Sequence changes in a minibinder against a BlaI/MecI/CopY family regulator

The target was a BlaI/MecI/CopY family transcriptional regulator from an unclassified Acutalibacter, possibly just one domain of it.

Target sequence: MQEYLLSKAEEKVMIFLWEQDRPLSVLEMLEAWENVGGKSWTDNYMRAIVRSLEDKGALEFHDLDHRGSRYARRFRPTFSKREYFTYLAKRSGVKVSEMVEVEAVAMAQKGDREGMQALIHELEAIIEEYRTRGEDAR

Starting binder sequence: PPSPAENPALAEEFYHAVLQLLREVRELLAESPGDEPRRAELRRRARGLRRRVRAARRSGQIPEEAFDNFEAAFVMLLRLLR

The predicted pose of the binder on its target:
């Protein structure tokens, strides 16, 4: 899989898609993008971004739009927001344990109980995702 | 591919033990954060498990990425249990 740093526009689209939590066609992306206050992008511009993301392995074809008589390819992310930002941290040489230490100290000093619960859940997810990836590689 | 020294069964044991500790600490903090005997028990279990994980890393039984994830868990657990 050829994967590299996403452009600023590409990253915004991926963050948007992670929030939608379902496969979307380019037309569905444009419609939903405008509904959340996004920039009014042309169909051609969004298609170029989606093609670039597909070439990088960040998006994959999922299925065809089966609503009505129209034919459209729908796409979904190949990795989660957490996986992406963990990858960036590792690429920059920052260990997950170092990131967790800084955040846990800050939350404990502030008595941020909700933040601590969220961080525990994030860490559970990281450990579970790594275990699952190891099983898939086998 | 795993190296010849890697031990997938041990790694699996560590995954389950770490996830169990995270769950128990989450429950402690939600239900009875001031329960000092329970906190002390969880600290002992976390420190003991951490020693086993570190020994396994030194002997090459678990890969670096798994070790870093386990270390992240131990950092979190032990700070919460202070």
């Amino acid at each position: 899989m050829q994967e590299y740093l996403l452009s600023k526009a590409e990253e915004k689209v991926m963050i948007f898609l992670w929030e939608q939590d379902r496969p979307l066609s380019v037309l569905e992306m444009l419609e939903a993008w405008e509904n959340v206050g996004g920039k009014s992008w042309t169909d051609n511009y969004m298609r170029a971004i989606v093609r670039s993301l597909e070439d990088k392995g960040a998006l994959e074809f999922h299925d065809l739009d089966h609503r009505g008589s129209r034919y459209a390819r729908r796409f979904r992310p190949t990795f989660s927001k957490r996986e992406y930002f963990t990858y960036l941290a590792k690429r920059s040489g920052v260990k997950v344990s170092e990131m967790v230490e800084v955040e846990a100290v800050a939350m404990a000093q502030k008595g941020d109980r909700e933040g601590m619960q969220a961080l525990i859940h994030e860490l559970e997810a990281i450990i579970e995702e790594y275990r699952t990836r190891g099983e898939d590689a086998r | 591919p795993p190296s010849p020294a890697e031990n997938p069964a041990l790694a699996e044991e560590f995954y389950h033990a770490v996830l169990q500790l995270l769950r128990e600490v989450r429950e402690l903090l939600a239900e009875s954060p001031g329960d000092e005997p329970r906190r002390a028990e969880l600290r002992r279990r976390a420190r003991g498990l951490r020693r086993r994980v570190r020994a396994a890393r030194r002997s090459g039984q678990i890969p670096e990425e798994a070790f870093d994830n386990f270390e992240a868990a131990f950092v979190m657990l032990l700070r919460l249990l202070r």

All structures and binding outcomes here were predicted by a model, not measured.

The first mutant, Pro63Lys, left predicted binding essentially unchanged. The proline, in a binder loop, had only grazed target Tyr130, so there was probably little to lose. The lysine could not be placed reliably, and the starting binder remained the parent sequence.

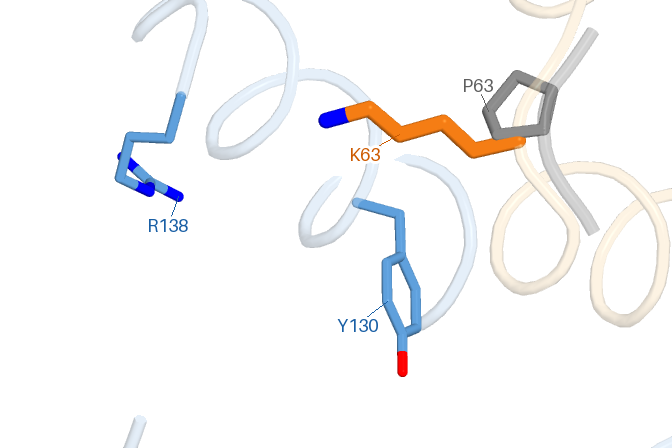
Pro63Lys near target Tyr130 and Arg138, with the old side chain gray, the new one orange and target residues blue. Throughout, dashed lines are the polar contacts of just the one model drawn; the discussion ignores those that don't recur across predictions.

Leu80Trp, in the binder's third helix, greatly improved predicted binding. Leucine had rested on target Met116 and Ile120. Tryptophan kept both, reached Ala104, Met107 and Leu119, and hydrogen-bonded to the Ala104 backbone. The larger ring probably filled this hydrophobic patch more completely. This mutant became the parent sequence.

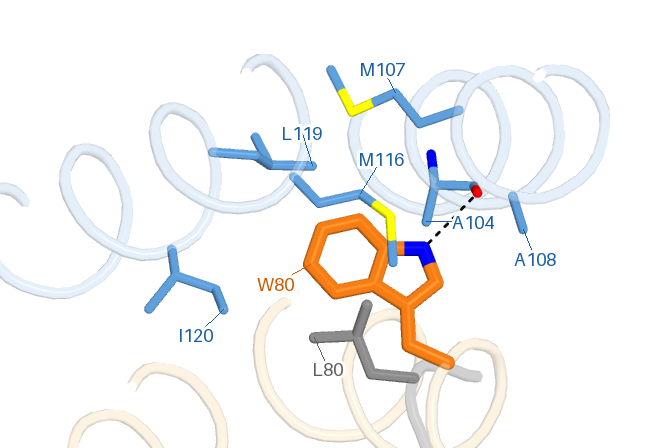
Leu80Trp among target Ala104, Met107, Met116, Leu119 and Ile120.

With Leu29Tyr/Asp68Tyr/Glu71Thr, computed binding went down sharply, and no dependable pose emerged. Binder Leu29 and Glu71 had been marginal contacts, whereas Asp68 had hydrogen-bonded to the backbone of target Val96 and Ser97 and to the Ser97 side chain. Losing those bonds was a plausible cause, though the changes were not separated.

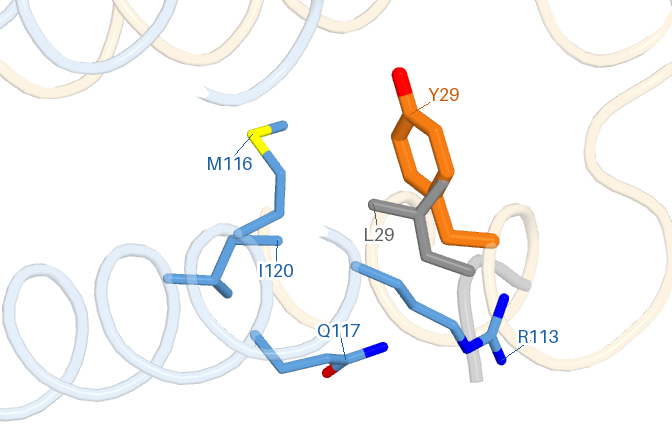
Leu29Tyr beside target Arg113, Met116, Gln117 and Ile120.

Val25Ile/Glu64Asp/Glu65Asp was inferior by the score. Binder position 25 still brushed target Ile120, position 64 still had no lasting partner, and Asp65 kept the packing on target Tyr130 and the salt bridge to Arg133. The contacts did not explain the drop.

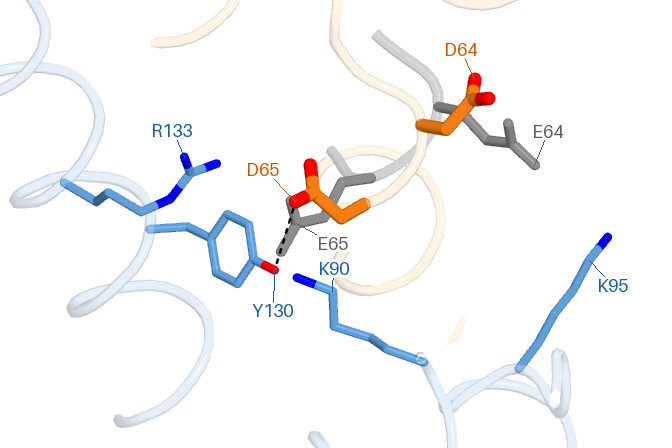
Glu64Asp and Glu65Asp with target Lys90, Lys95, Tyr130 and Arg133.

Tyr15Phe, in the first helix, strongly reduced predicted binding. The tyrosine had lain against target Tyr130 and Arg131. Only its hydroxyl was removed, and that had shown no hydrogen bond to the target. With the mutant's pose uncertain, the loss went unexplained.

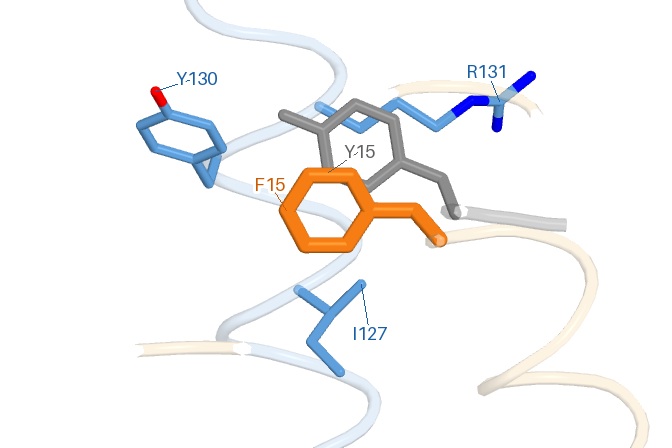
Tyr15Phe overlaid on the parent pose, by target Ile127, Tyr130 and Arg131.

Arg26Leu, further along that helix, was far inferior by the score. Arginine had formed a salt bridge with target Glu124, packed against Ile120 and His121, and made a backbone hydrogen bond to Gln117. Leucine had no trustworthy placement, but a shorter, nonpolar side chain probably suited this partly polar site poorly.

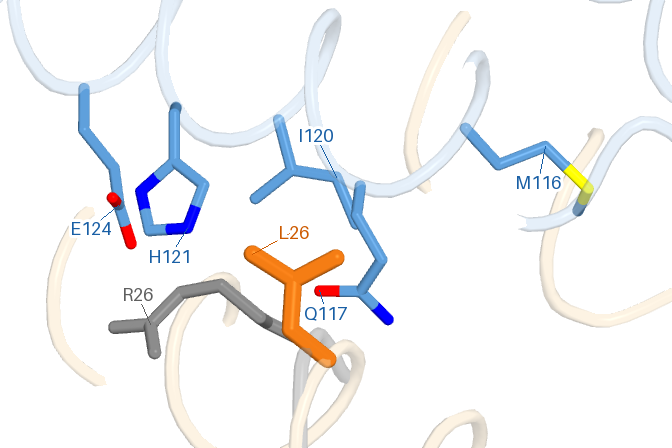
Arg26Leu overlaid on the parent pose, by target Gln117, Ile120, His121 and Glu124.

Arg79Ile, in the third helix, sent computed binding up. Arginine had packed only against target Val105, while isoleucine covered Ala104 too, and binder Glu71 gained contact with target Ser97. A compact hydrophobic residue seemed a better match for Ala104 and Val105 than a long, charged one. The change joined Trp80 in the parent sequence.

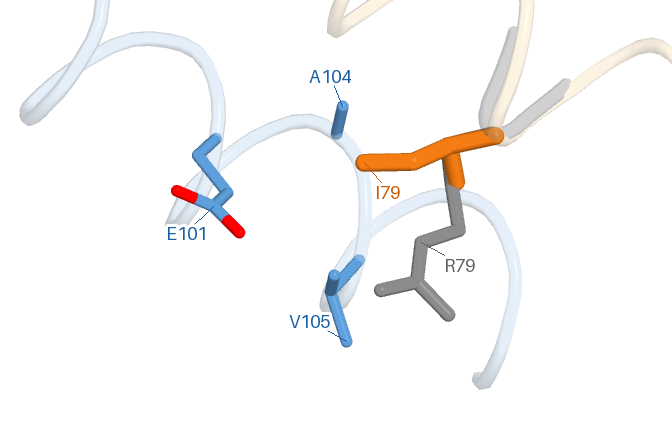
Arg79Ile facing target Glu101, Ala104 and Val105.

For Leu22Lys/Leu29Ile/Asp68Leu, predicted binding was much reduced, and the complex could not be modelled with confidence. Binder Leu29 had made little contact, but Leu22 had sat against target Ile120 and Glu124. A charge beside that isoleucine could have hurt, as could removing the hydrogen-bonding carboxylate of binder Asp68.

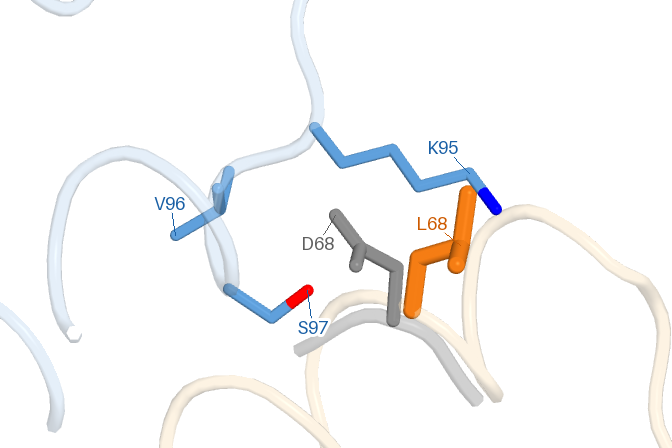
Asp68Leu overlaid on the parent pose, by target Lys95, Val96 and Ser97.

Arg26Tyr brought computed binding down steeply. Tyrosine hydrogen-bonded to target Gln117 and stayed against Ile120, but the Glu124 salt bridge and His121 packing disappeared. In this background, those losses apparently outweighed a new contact between binder Leu29 and target Met116.

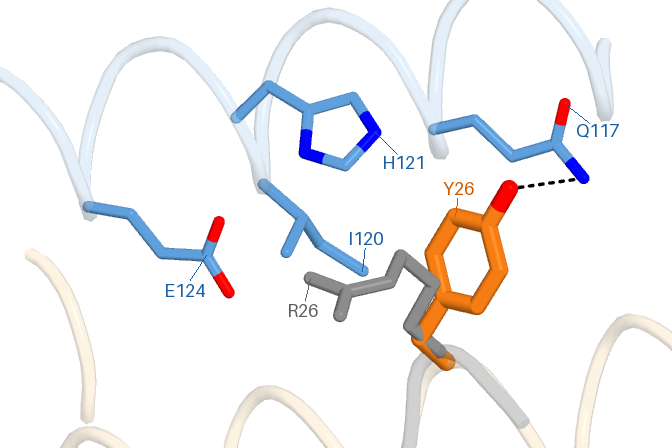
Arg26Tyr with target Gln117, Ile120, His121 and Glu124.

Asp68Lys, in the third helix, greatly reduced predicted binding. Aspartate had nestled against target Lys95 and Val96 while hydrogen-bonding to Val96 and Ser97, but lysine found no stable contact. Binder Glu65 also lost its salt bridge to target Lys90, and binder Glu71 left target Ser97. Lysine cannot accept hydrogen bonds as a carboxylate does, and target Lys95 may have repelled it.

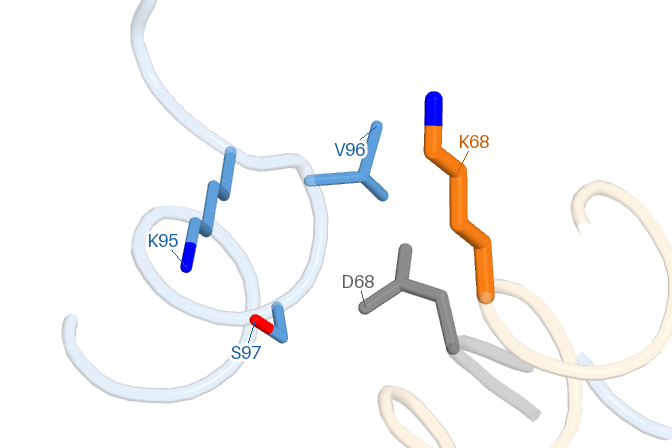
Asp68Lys next to target Lys95, Val96 and Ser97.

Glu12Asp, in the first helix, was about level by the score and was not kept. The shorter acid lost the salt bridge to target Arg131 and remained near the like-charged Glu135, suggesting that the bridge contributed little.

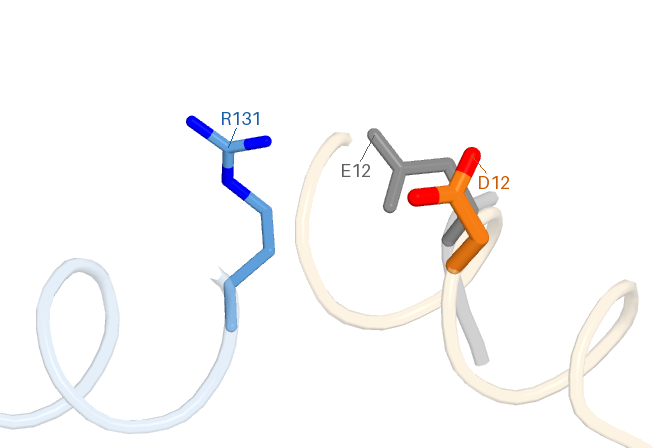
Glu12Asp beside target Arg131.

With Ala66Tyr, in the third helix, computed binding went down. Both side chains leaned on target Tyr130. Binder Asn69 gained packing there too, but binder Glu65 lost its salt bridge to target Lys90, so the added bulk may have disturbed its neighbours.

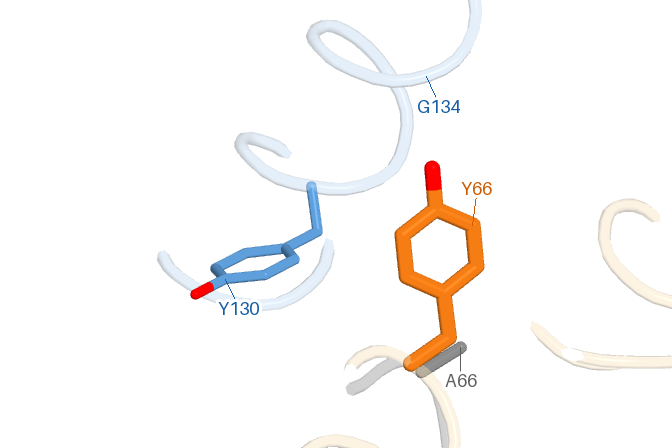
Ala66Tyr near target Tyr130 and Gly134.

Arg23Glu/Ala72Ser/Ile79Glu proved far inferior by the score and gave no reliable pose. Binder Arg23 had only skimmed target Glu124, but an acid there risked repulsion. Binder Ala72 had fitted against target Val96, Ser97 and Val100, and binder Ile79 against target Ala104 and Val105. Polar groups probably suited those largely nonpolar surfaces badly, though no single change could be blamed.

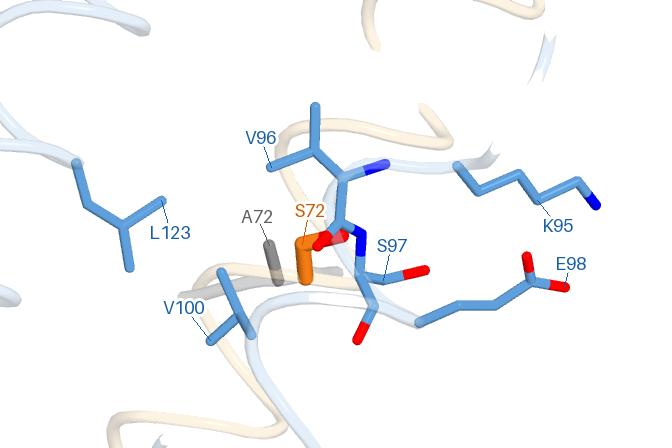
Ala72Ser overlaid on the parent pose, by target Val96, Ser97, Val100 and Leu123.

Asp68Trp markedly reduced predicted binding. Tryptophan retained contact with target Lys95 but none of the hydrogen bonds to Val96 and Ser97, and the bridge from binder Glu65 to target Lys90 broke again. Bulk seemed no substitute for a small hydrogen-bond acceptor.

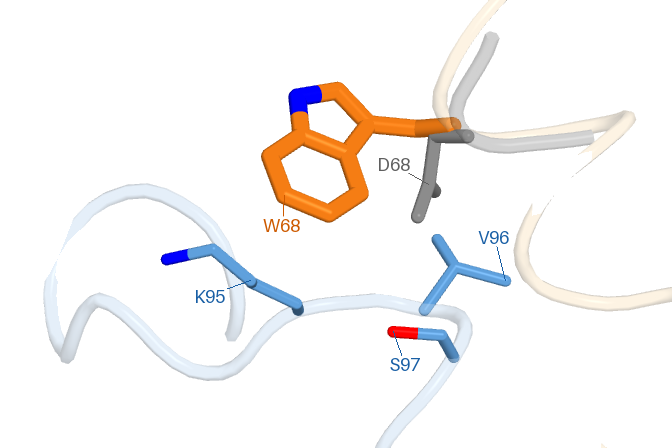
Asp68Trp with target Lys95, Val96 and Ser97.

Asn69Leu, one position along, improved predicted binding. Asparagine had scarcely reached target Val96, Ile126, Ile127 and Tyr130, whereas leucine packed against them all, and binder Ala72 gained target Leu123. The two side chains are similar in size, so the benefit likely came from matching a hydrophobic surface. Leu69 entered the parent sequence.

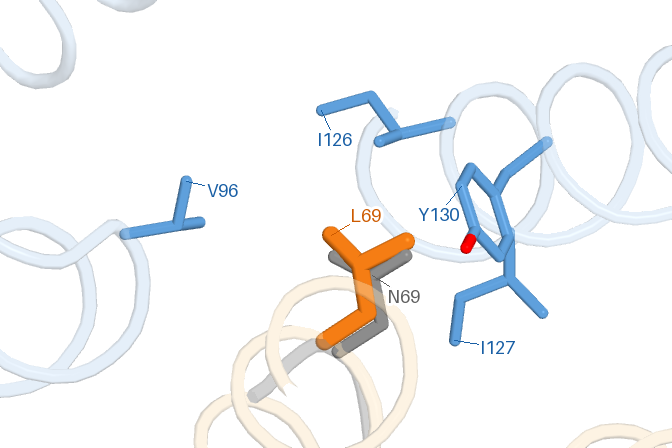
Asn69Leu among target Val96, Ile126, Ile127 and Tyr130.

After Val25Thr/Arg26Tyr/Asp68Glu, computed binding went far down. Binder position 25 stayed off the interface, Tyr26 lacked the salt bridge to target Glu124, and Glu68 held none of aspartate's contacts. Packing of binder Tyr15 on target Ile127 and binder Ala72 on target Leu123 also vanished. Length at position 68 seemed to matter along with charge, although Arg26Tyr had already been costly alone.

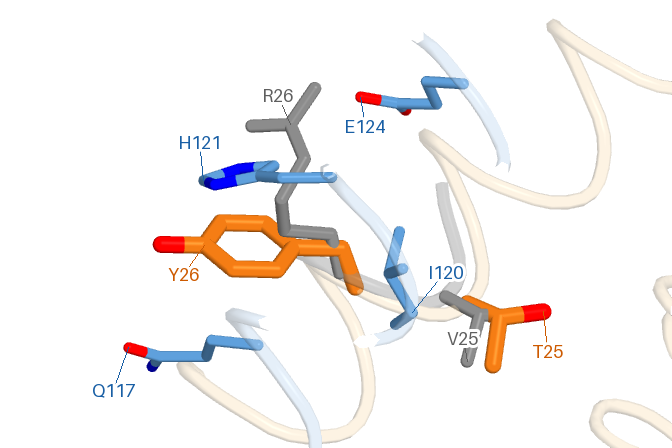
Arg26Tyr and Val25Thr near target Gln117, Ile120, His121 and Glu124.

Arg26Leu/Ala66Phe/Leu69Tyr was greatly inferior by the score. Binder Leu26 retained only target Gln117, while Phe66 stayed on target Tyr130. Binder Tyr69 gained a hydrogen bond to target Lys90 but lost Ile127. Binder Tyr15 and Ala72 also parted from target Tyr130 and Leu123, respectively. Arg26Leu had fared badly alone, so the effect of the new rings was unclear.

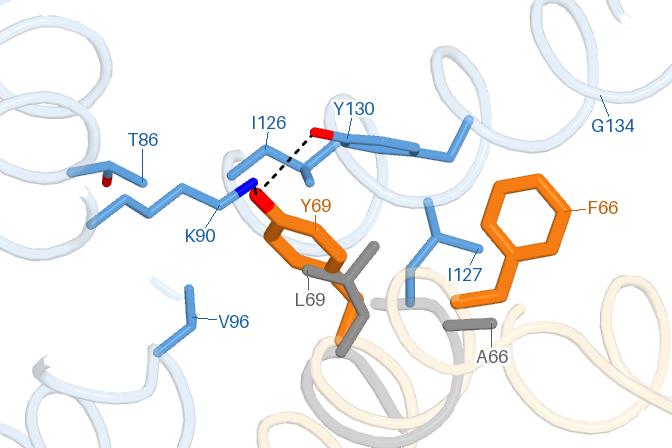
Leu69Tyr and Ala66Phe with target Lys90, Val96, Ile126, Ile127 and Tyr130.

Leu19Tyr/Arg26Tyr/Trp80Phe improved predicted binding and became the parent sequence. In the first helix, Tyr19 kept leucine's packing on target Glu124 and Ile127 and added a hydrogen bond to Glu128. Binder Tyr26 gave up the salt bridge to target Glu124 but now hydrogen-bonded to His121. Binder Phe80 covered the same patch as tryptophan, without the backbone bond.

Elsewhere, binder Leu29 and Leu77 gained target Arg113 and Ile120, while binder Tyr15 and Leu69 lost target Tyr130 and Ile126, respectively. Since Arg26Tyr alone had done poorly, its effect probably depended on the surrounding sequence, and the credit belonged to the combination.

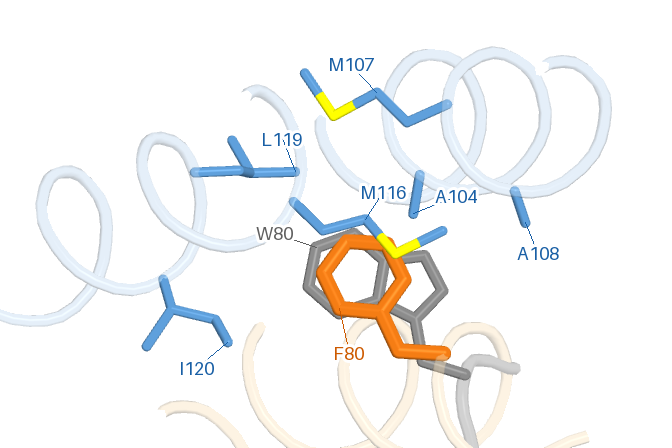
Trp80Phe among target Ala104, Met107, Met116, Leu119 and Ile120.

Tyr15Phe, made on this parent sequence, left predicted binding about unchanged and was not carried forward. Phenylalanine kept the contacts with target Ile127 and Arg131 and added Tyr130. The ring appeared sufficient here, though the same change had been very costly in an earlier background.

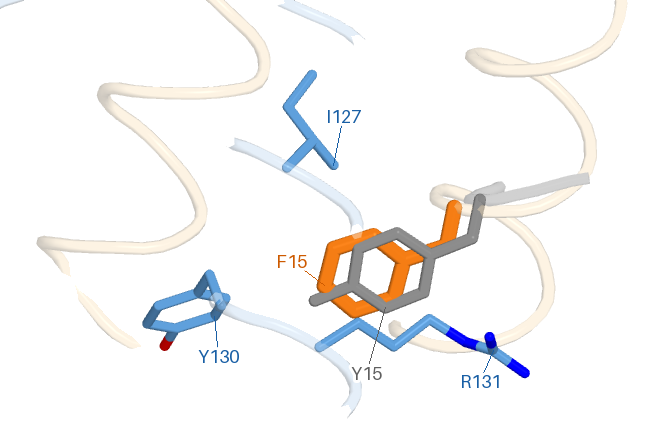
Tyr15Phe beside target Ile127, Tyr130 and Arg131.

The best design overall carried Leu19Tyr/Arg26Tyr/Asn69Leu/Arg79Ile/Leu80Phe. It was far superior to the start by the score, and its interface was predicted with confidence.

Final binder sequence: PPSPAENPALAEEFYHAVYQLLREVYELLAESPGDEPRRAELRRRARGLRRRVRAARRSGQIPEEAFDLFEAAFVMLLIFLR

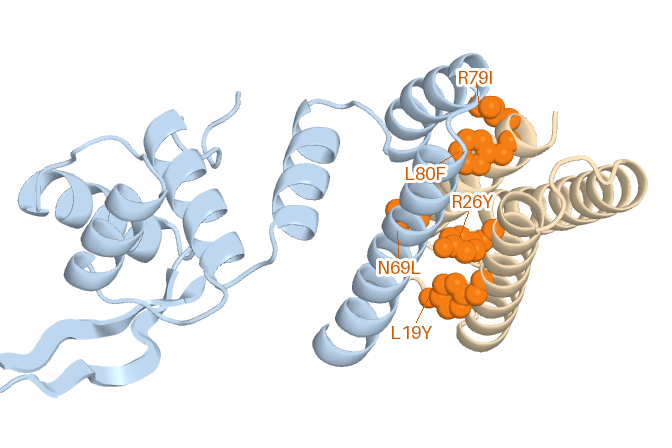
The final complex, with the target pale blue, the binder pale orange and side chains differing from the start as orange spheres.

Taken together, the predictions favored a hydrophobic face on the binder's third helix: an aromatic ring at 80 for the patch around target Met107, Met116 and Leu119, isoleucine at 79 for target Ala104 and Val105, and leucine at 69 for target Val96, Ile127 and Tyr130. Binder Ala72 and Met76 packed between them. Beside that face, they favored aspartate at 68, hydrogen-bonded to target Val96 and Ser97.

On the first helix, the favored design had an aromatic residue at 15, leucine at 22, and side chains at 19 and 26 that combined packing with polar bonds. Position 26 could be arginine paired with target Glu124, or tyrosine bonded to target His121 in the combination with binder Tyr19 and Phe80. The predictions argued against replacing Asp68, leucine at 26 and a large ring at 66. Less certainly, since these changes came only in groups, they also disfavored polar or charged replacements at 22 and 72 and an acid at 79.